Designing a nanobody against a DUF5615 domain protein

The target is a DUF5615 domain-containing protein from Alphaproteobacteria.

Target sequence: MKFIIDSQLPPALAVRLTAMGHASWHIGELAALDAPDAAICALAAQRGCAIISKDADFLRLTMSHGVPLLWLRVGNCSNASLLDIVCGRMAVVVATFEGGERIVELR

Starting nanobody, numbered sequentially like the target: QVQLVESGGGLVQAGGSLRLSCAASGFTVRDYVMAWYRQAPGKEREWVAAIPPGGGRTKYADSVKGRFTISRDNAKNTVYLQMNSLKPEDTAVYYCYVLKQTEYWGQGTQVTVSA

Modelled complex:
């Protein structure tokens, strides 16, 4: 499963997910960092990607574009902790999306 | 209230077998991805196995493939982890896990594999 990582998240997440076999790109690799959220969703739909973001604005936009969303509601934590949480849950997240869910929330 | 209660841990010699059970309440295991995680002393909690709803394809961490089997008994609302050919490296606390609106973890069951 492929992912686009929102600008507020560390680029290292895309590197680590790709190393795990989940081709991933930080949005800064694909578009301007200030690209509108709707443009990010359109790009994800075009590339067959899910989106990973902390931003609740993606809830409505990903639904309207038919794009799966991993919505991160983890509190303030280090980038290292964030990567460990997301990568440690990725097998369950992917299985949940493959089961037909469109939004997965991690807290 | 969602609860996950693991059992079946213990001390076993290398090459032996154990079956872990996870009794679930407050939801139906049939309808969710269920998983096992483990945490060895001084290490991060790591994913071991997952079973999707409806009898879809089970998934395993590379370190346990071919030795461990995750299964589900919907009538008992219980998930199992059959662990064969156990190694000292498998020594850990094993946790049952479900992701609903939020994450739910069991209390854990200790598995100790002696050389």
């Amino acid at each position: 499963m492929k992912f686009i990582i929102d600008s507020q998240l560390p680029p290292a997440l895309a590197v680590r997910l790709t190393a795990m076999g989940h081709a991933s790109w930080h949005i800064g690799e694909l578009a301007a960092l200030d690209a509108p959220d709707a443009a990010i969703c359109a790009l994800a739909a075009q590339r067959g990607c899910a989106i990973i973001s902390k931003d609740a604005d993606f809830l409505r936009l990903t639904m309207s574009h038919g794009v799966p969303l991993l919505w991160l509601r983890v509190g303030n934590c280090s980038n290292a902790s964030l990567l460990d949480i997301v990568c440690g849950r990725m097998a369950v997240v992917v299985a949940t999306f493959e089961g037909g869910e469109r939004i997965v929330e991690l807290r | 209230q969602v609860q996950l209660v693991e059992s079946g841990g213990g001390l076993v010699q290398a090459g032996g077998s154990l079956r872990l059970s996870c009794a679930a309440s407050g939801f139906t295991v049939r309808d969710y991805v269920m998983a096992w995680y483990r945490q060895a002393p001084g290490k991060e909690r790591e994913w071991v196995a997952a079973i999707p709803p409806g009898g879809g394809r089970t998934k395993y961490a590379d370190s346990v493939k071919g030795r461990f089997t995750i299964s589900r008994d919907n009538a008992k609302n219980t998930v199992y982890l059959q662990m064969n050919s156990l190694k000292p490296e498998d020594t850990a606390v094993y946790y049952c896990y479900v992701l609903k609106q939020t994450e739910y973890w069991g209390q854990g069951t200790q598995v100790t594999v002696s050389a």

All structures and binding effects here are model predictions and should not be taken as experimental findings.

Can T102K be regarded as beneficial for engaging the target? No, it is predicted to be inconsequential. The binder's Thr102, in CDR3, only grazes the target's Arg107, and lysine finds no lasting partner, so little is at stake. The starting design remains the parent, the design on which new edits are made.

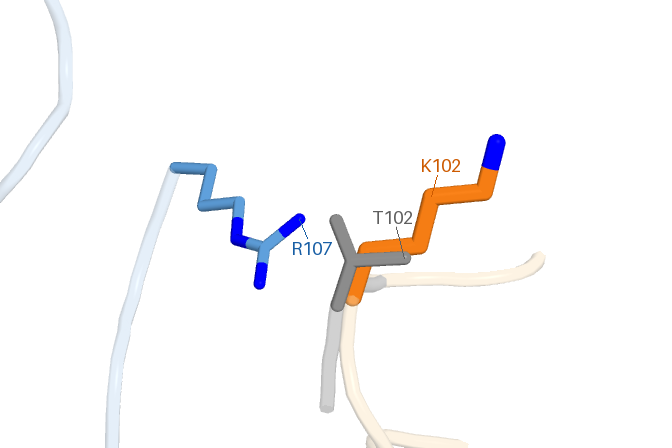
T102K near the target's Arg107, with the old side chain gray, the new one orange and target residues blue. In every panel, a dashed line is a polar contact in that particular model; the text goes by what most predictions agree on, which may be fewer bonds.

Are L99P and Q101R together a predicted gain, loss or wash? A large loss. In CDR3, Leu99 rests against the target's Val92 and Leu106, while Gln101 brushes its Glu105 and Arg107. The variant has no reliable binding pose. Proline may distort the loop and sacrifice hydrophobic contact, but this round cannot separate the edits.

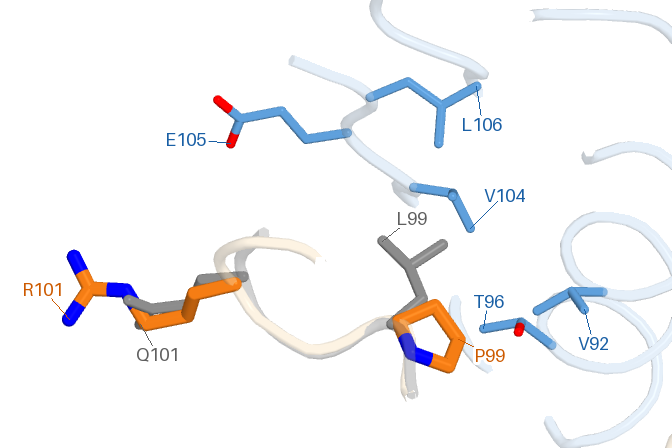
L99P and Q101R overlaid on the parent's pose, with target Val92, Thr96, Val104, Glu105 and Leu106.

What does L99F do to predicted affinity? It lowers it sharply, leaving no dependable pose. Phenylalanine is hydrophobic like leucine, so the likely problem is fitting a rigid ring beside the target's Val92 and Leu106.

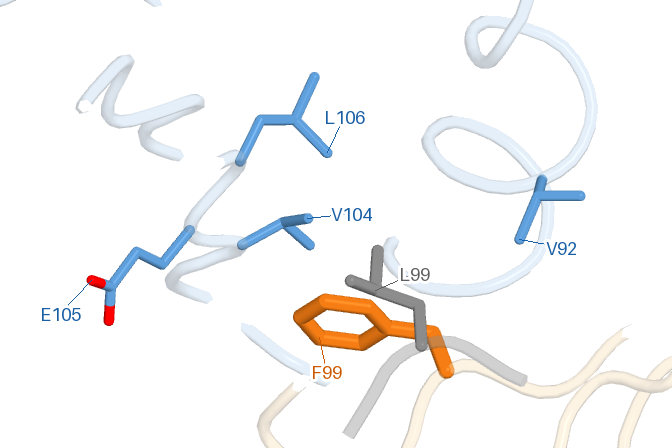
L99F beside target Val92, Val104, Glu105 and Leu106.

Is the A35V and T102H variant predicted to improve on the parent? No, it is a long step backward, with no convincing complex. Ala35 in CDR1 lies just within reach of the target's Val92, and Thr102 skims its Arg107. Since position 102 tolerated lysine, crowding at 35 is a plausible but untested cause.

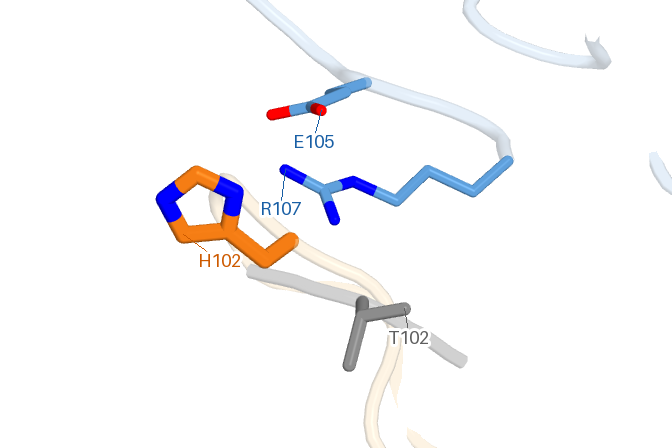
T102H beside target Glu105 and Arg107.

Can Y97W be expected to benefit binding? No, it is predicted to be highly detrimental. Tyr97 in CDR3 lies against Arg89 and Val92 of the target's helix. With tryptophan the model finds no trustworthy pose, suggesting that the larger ring does not fit there.

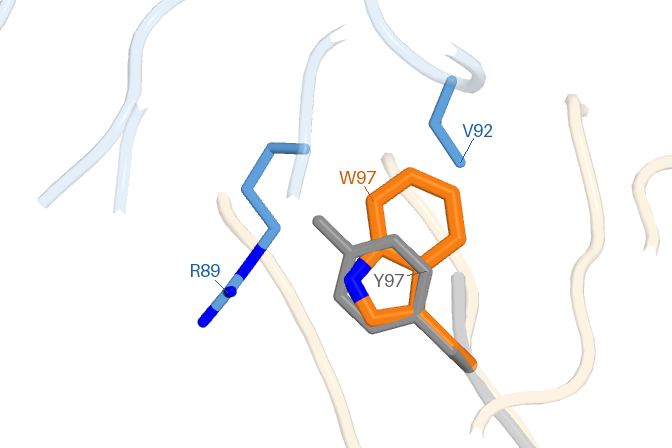
Y97W overlaid on the parent's pose, with target Arg89 and Val92.

Do P52R and L99I add up to a gain, a loss or a wash? A predicted gain. Pro52 in CDR2 has no stable contact, whereas arginine lies against the target's Ala95 and forms a salt bridge with its Glu98. Ile99 keeps target Val92 and trades Leu106 for Val93, Thr96 and Val104, so its branched shape seems to suit the space between helix and strand.

Nearby, the binder's Gln101 and Thr102 now hydrogen bond to the backbone of target Glu105. The binder's Lys59 loses its bridge to Glu98, and its Glu103 stops packing against target Arg89. Neither edit can be credited alone, and both enter the new parent.

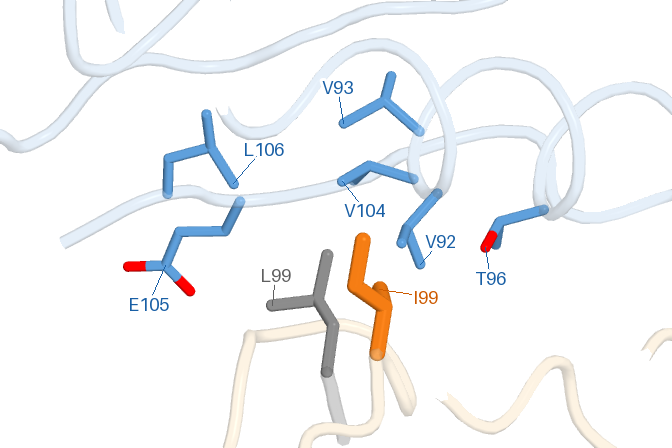
L99I among target Val92, Val93, Thr96, Val104, Glu105 and Leu106.

What does T102K do to modelled affinity in this parent? It lowers it. Lysine still touches the target's Glu105 but cannot reproduce threonine's hydrogen bond to that residue's backbone. The binder's Glu103 also loses its backbone bond to Glu105. A once neutral edit now has a cost, probably because Thr102 has acquired a role.

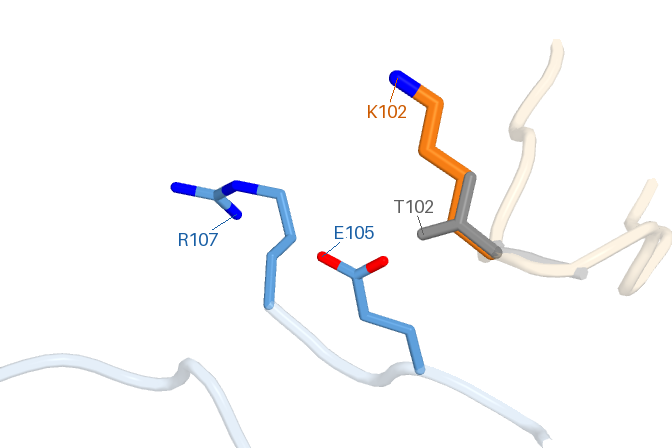
T102K beside target Glu105 and Arg107.

Are R52S and T102I predicted to improve on the parent? No, they set it far back. Serine gives up the contacts with target Ala95 and Glu98. Isoleucine stays against target Glu105, but the hydrogen bonds from binder positions 102 and 103 disappear. Lysine lost those same bonds at less cost, which hints that Arg52 matters.

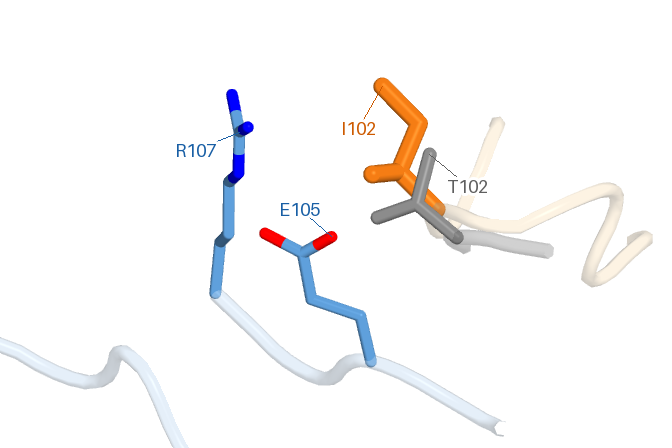
T102I beside target Glu105 and Arg107.

Can Q101R with T102K be considered beneficial? Yes, the pair is predicted to help. Arg101 retains glutamine's backbone hydrogen bond with the target's Glu105, adds a salt bridge to its side chain and rests on target Ile103. Lys102 still touches Glu105, while the hydrogen bonds from 102 and 103 are again lost. Because T102K alone hurt this same parent, the gain points to arginine's reach and charge. Both edits are carried forward.

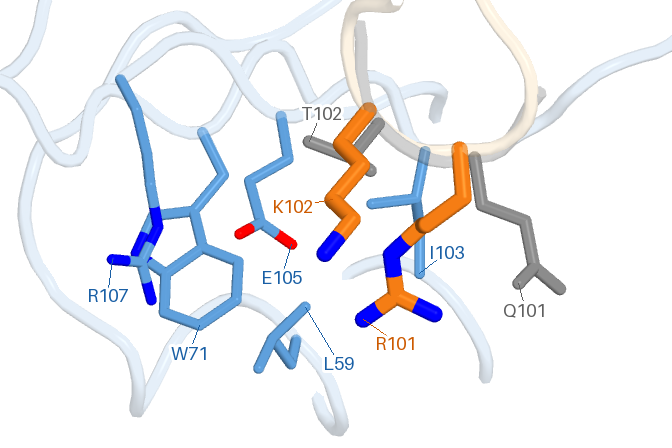
Q101R and T102K with target Leu59, Trp71, Ile103, Glu105 and Arg107.

Is Y97D with E103V a predicted gain, loss or wash? A heavy loss, with no credible pose. In the parent, Tyr97 covers target Arg89 and Val92, while Glu103 in CDR3 forms a salt bridge with Arg89 and touches target Leu106. The edits remove both ring and bridge, and put a charge beside a hydrophobic valine. Any of these could contribute.

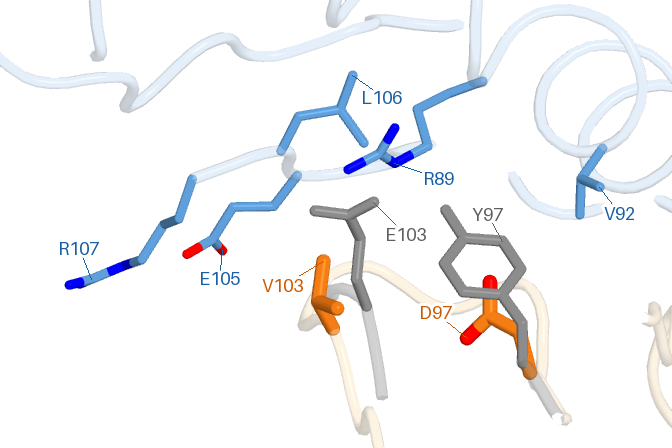
Y97D and E103V overlaid on the parent's pose, with target Arg89, Val92, Glu105, Leu106 and Arg107.

What do Y97F and E103F do to predicted affinity? They cut it steeply, and the binder again lacks a reliable placement. Phe97 retains a ring but drops the hydroxyl, while Phe103 replaces the charged partner of target Arg89 with bulk. Keeping the ring is not enough, though this round cannot show whether the hydroxyl matters.

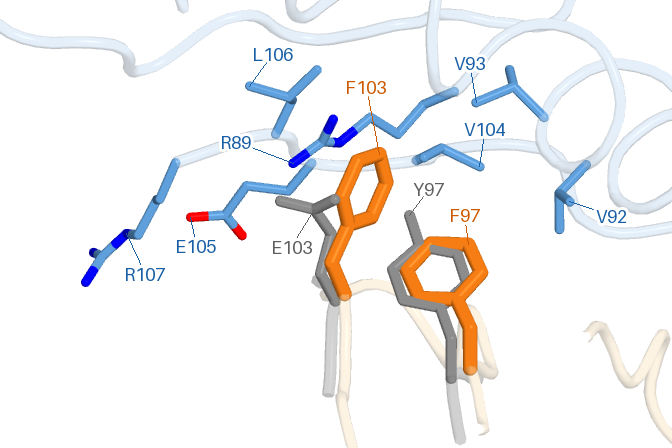
Y97F and E103F with target Arg89, Val92, Val93 and the Val104 to Arg107 stretch.

Is A50L predicted to improve on the parent? Yes, it is an improvement. Ala50 in CDR2 makes no steady contact, but leucine reaches the target's Ala91, Val92 and Ala95. It apparently fills a gap over this nonpolar face of the helix. The variant becomes the parent.

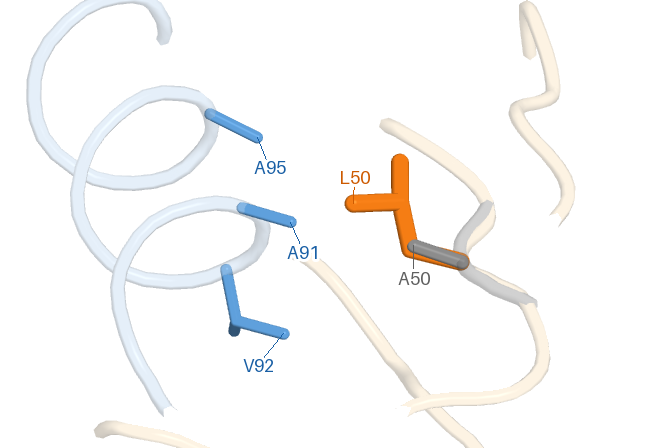
A50L facing target Ala91, Val92 and Ala95.

Can A35M with Y97N be regarded as beneficial? No, it is predicted to be very detrimental, and no firm pose emerges. Methionine adds bulk where Ala35 just meets target Val92, while asparagine removes the ring covering Val92 and Arg89. Crowding, lost packing or both could be responsible.

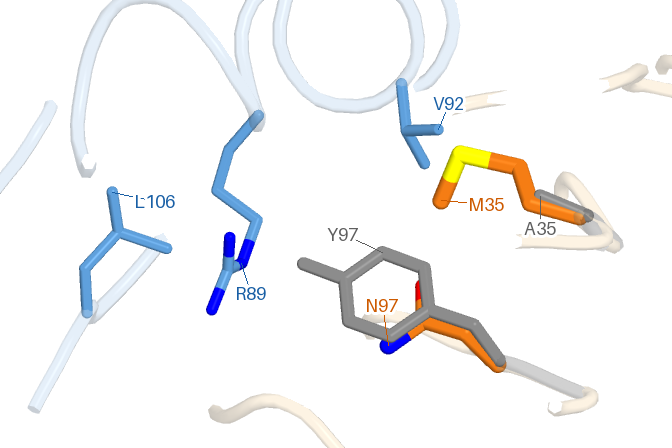
A35M and Y97N overlaid on the parent's pose, with target Arg89, Val92 and Leu106.

Do L50A and K100M bring a gain, a loss or a wash? A large predicted loss. Ala50 keeps only a faint touch on target Val92. In CDR3, Met100 grazes target Thr96, Ile103 and Val104, where lysine had no regular contact, and the binder's Ile99 loses target Val93. Undoing the helpful leucine probably explains part of the drop, and methionine may add to it.

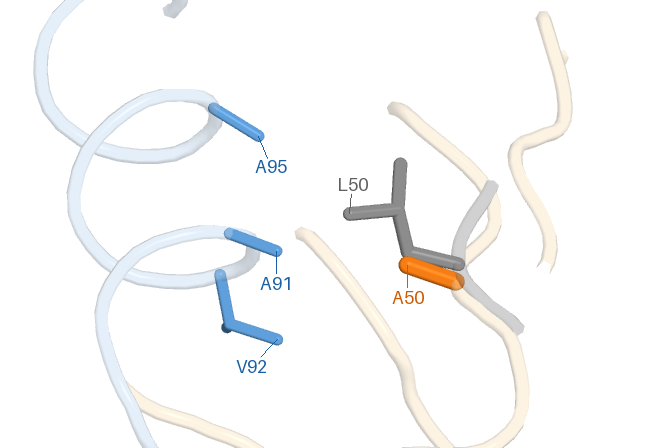
L50A facing target Ala91, Val92 and Ala95.

What do L50I and R52Y do to computed affinity? They lower it. Ile50 meets the same target residues as leucine. Tyr52 lies against target Ala95 and Glu98, with a hydrogen bond to Glu98 replacing the salt bridge. Meanwhile, the binder's Arg57 bridges to Glu98, and its Val33 and Ala35 pack against target Thr96 and Val92 respectively. With so much retained or gained, the contacts do not readily explain the decline.

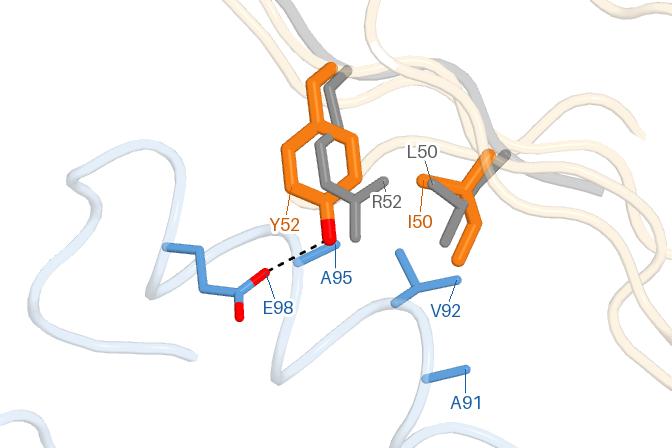
L50I and R52Y with target Ala91, Val92, Ala95 and Glu98.

Is the R52Q and K102W variant predicted to improve on the parent? No, it is a step backward. Gln52 hydrogen bonds to target Glu98 but loses the salt bridge and the contact with Ala95. Trp102 spans target Glu105 and Arg107, and the binder's Arg101 gains packing against Glu105. These additions may fail to repay the lost charge at 52, although neither edit is isolated.

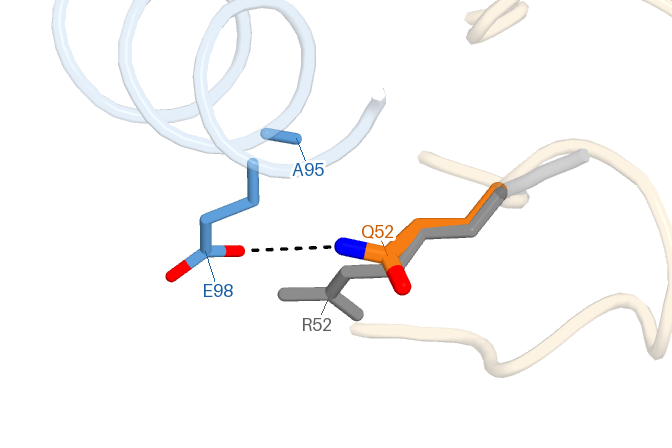
R52Q beside target Ala95 and Glu98.

Can R101P with E103S be expected to aid binding? No, it is predicted to do serious harm. Pro101 preserves a backbone hydrogen bond with target Glu105 but loses the salt bridge and the contact with target Ile103. Ser103 offers target Arg89 only a hydrogen bond and no longer rests on Leu106. The binder's Ile99 also loses target Thr96. Hydrogen bonds seem a poor substitute for the charge pairs and packing.

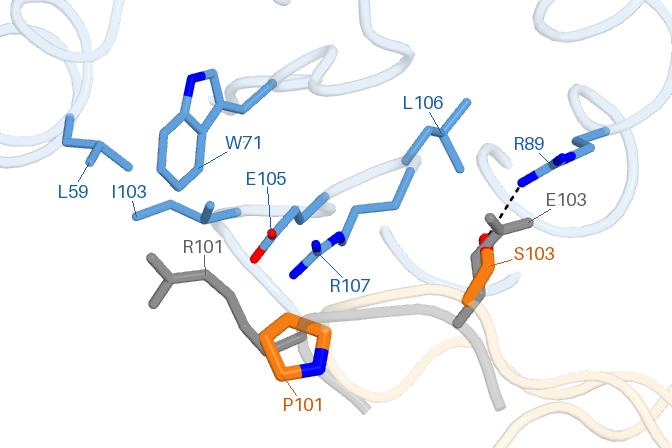
R101P and E103S with target residues including Arg89, Ile103, Glu105 and Leu106.

Are A35L and R101K a predicted gain, loss or wash? A severe loss, with no settled pose. Lysine keeps the charge that pairs with target Glu105, but may not match arginine's fit against target Ile103. Leucine enlarges position 35 beside target Val92. Every enlargement there has fared badly, suggesting limited room, but each came with another edit.

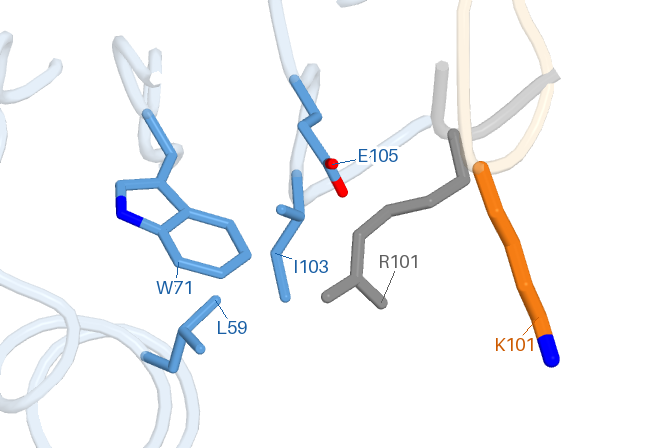
R101K overlaid on the parent's pose, with target Leu59, Trp71, Ile103 and Glu105.

The best design overall comes from the A50L round and carries A50L, P52R, L99I, Q101R and T102K. It is predicted to bind far better than the start, with a confidently modelled interface.

Final sequence: QVQLVESGGGLVQAGGSLRLSCAASGFTVRDYVMAWYRQAPGKEREWVALIRPGGGRTKYADSVKGRFTISRDNAKNTVYLQMNSLKPEDTAVYYCYVIKRKEYWGQGTQVTVSA

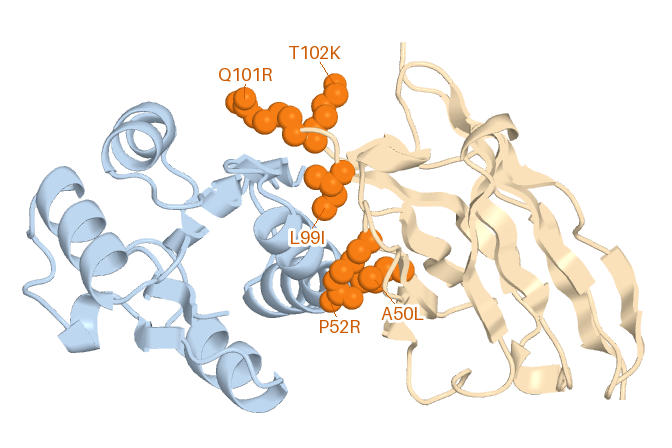
The final complex, with the target pale blue, the binder pale orange and side chains that differ from the start as orange spheres.

The predictions favor close hydrophobic packing on the target's helix around Val92. In the binder, that means leucine at 50, tyrosine at 97 and isoleucine at 99, which also reaches the neighboring strand. The binder's Val33, Tyr37, Trp47 and Trp105 contact the helix too, though none was varied.

Around this core, the predictions favor complementary charges: Arg52 for target Glu98, Glu103 for target Arg89, and Arg101 for target Glu105, whose backbone it also binds. The evidence for Arg52 and Glu103 comes only from paired edits. Position 102 depends on context, and its lysine shows no benefit of its own.

The clearest things to avoid are tryptophan at 97 and phenylalanine at 99. Paired edits also argue against enlarging Ala35, shrinking Leu50, removing the ring at 97, placing proline at 99 or 101, and exchanging the salt-bridging residues for neutral ones.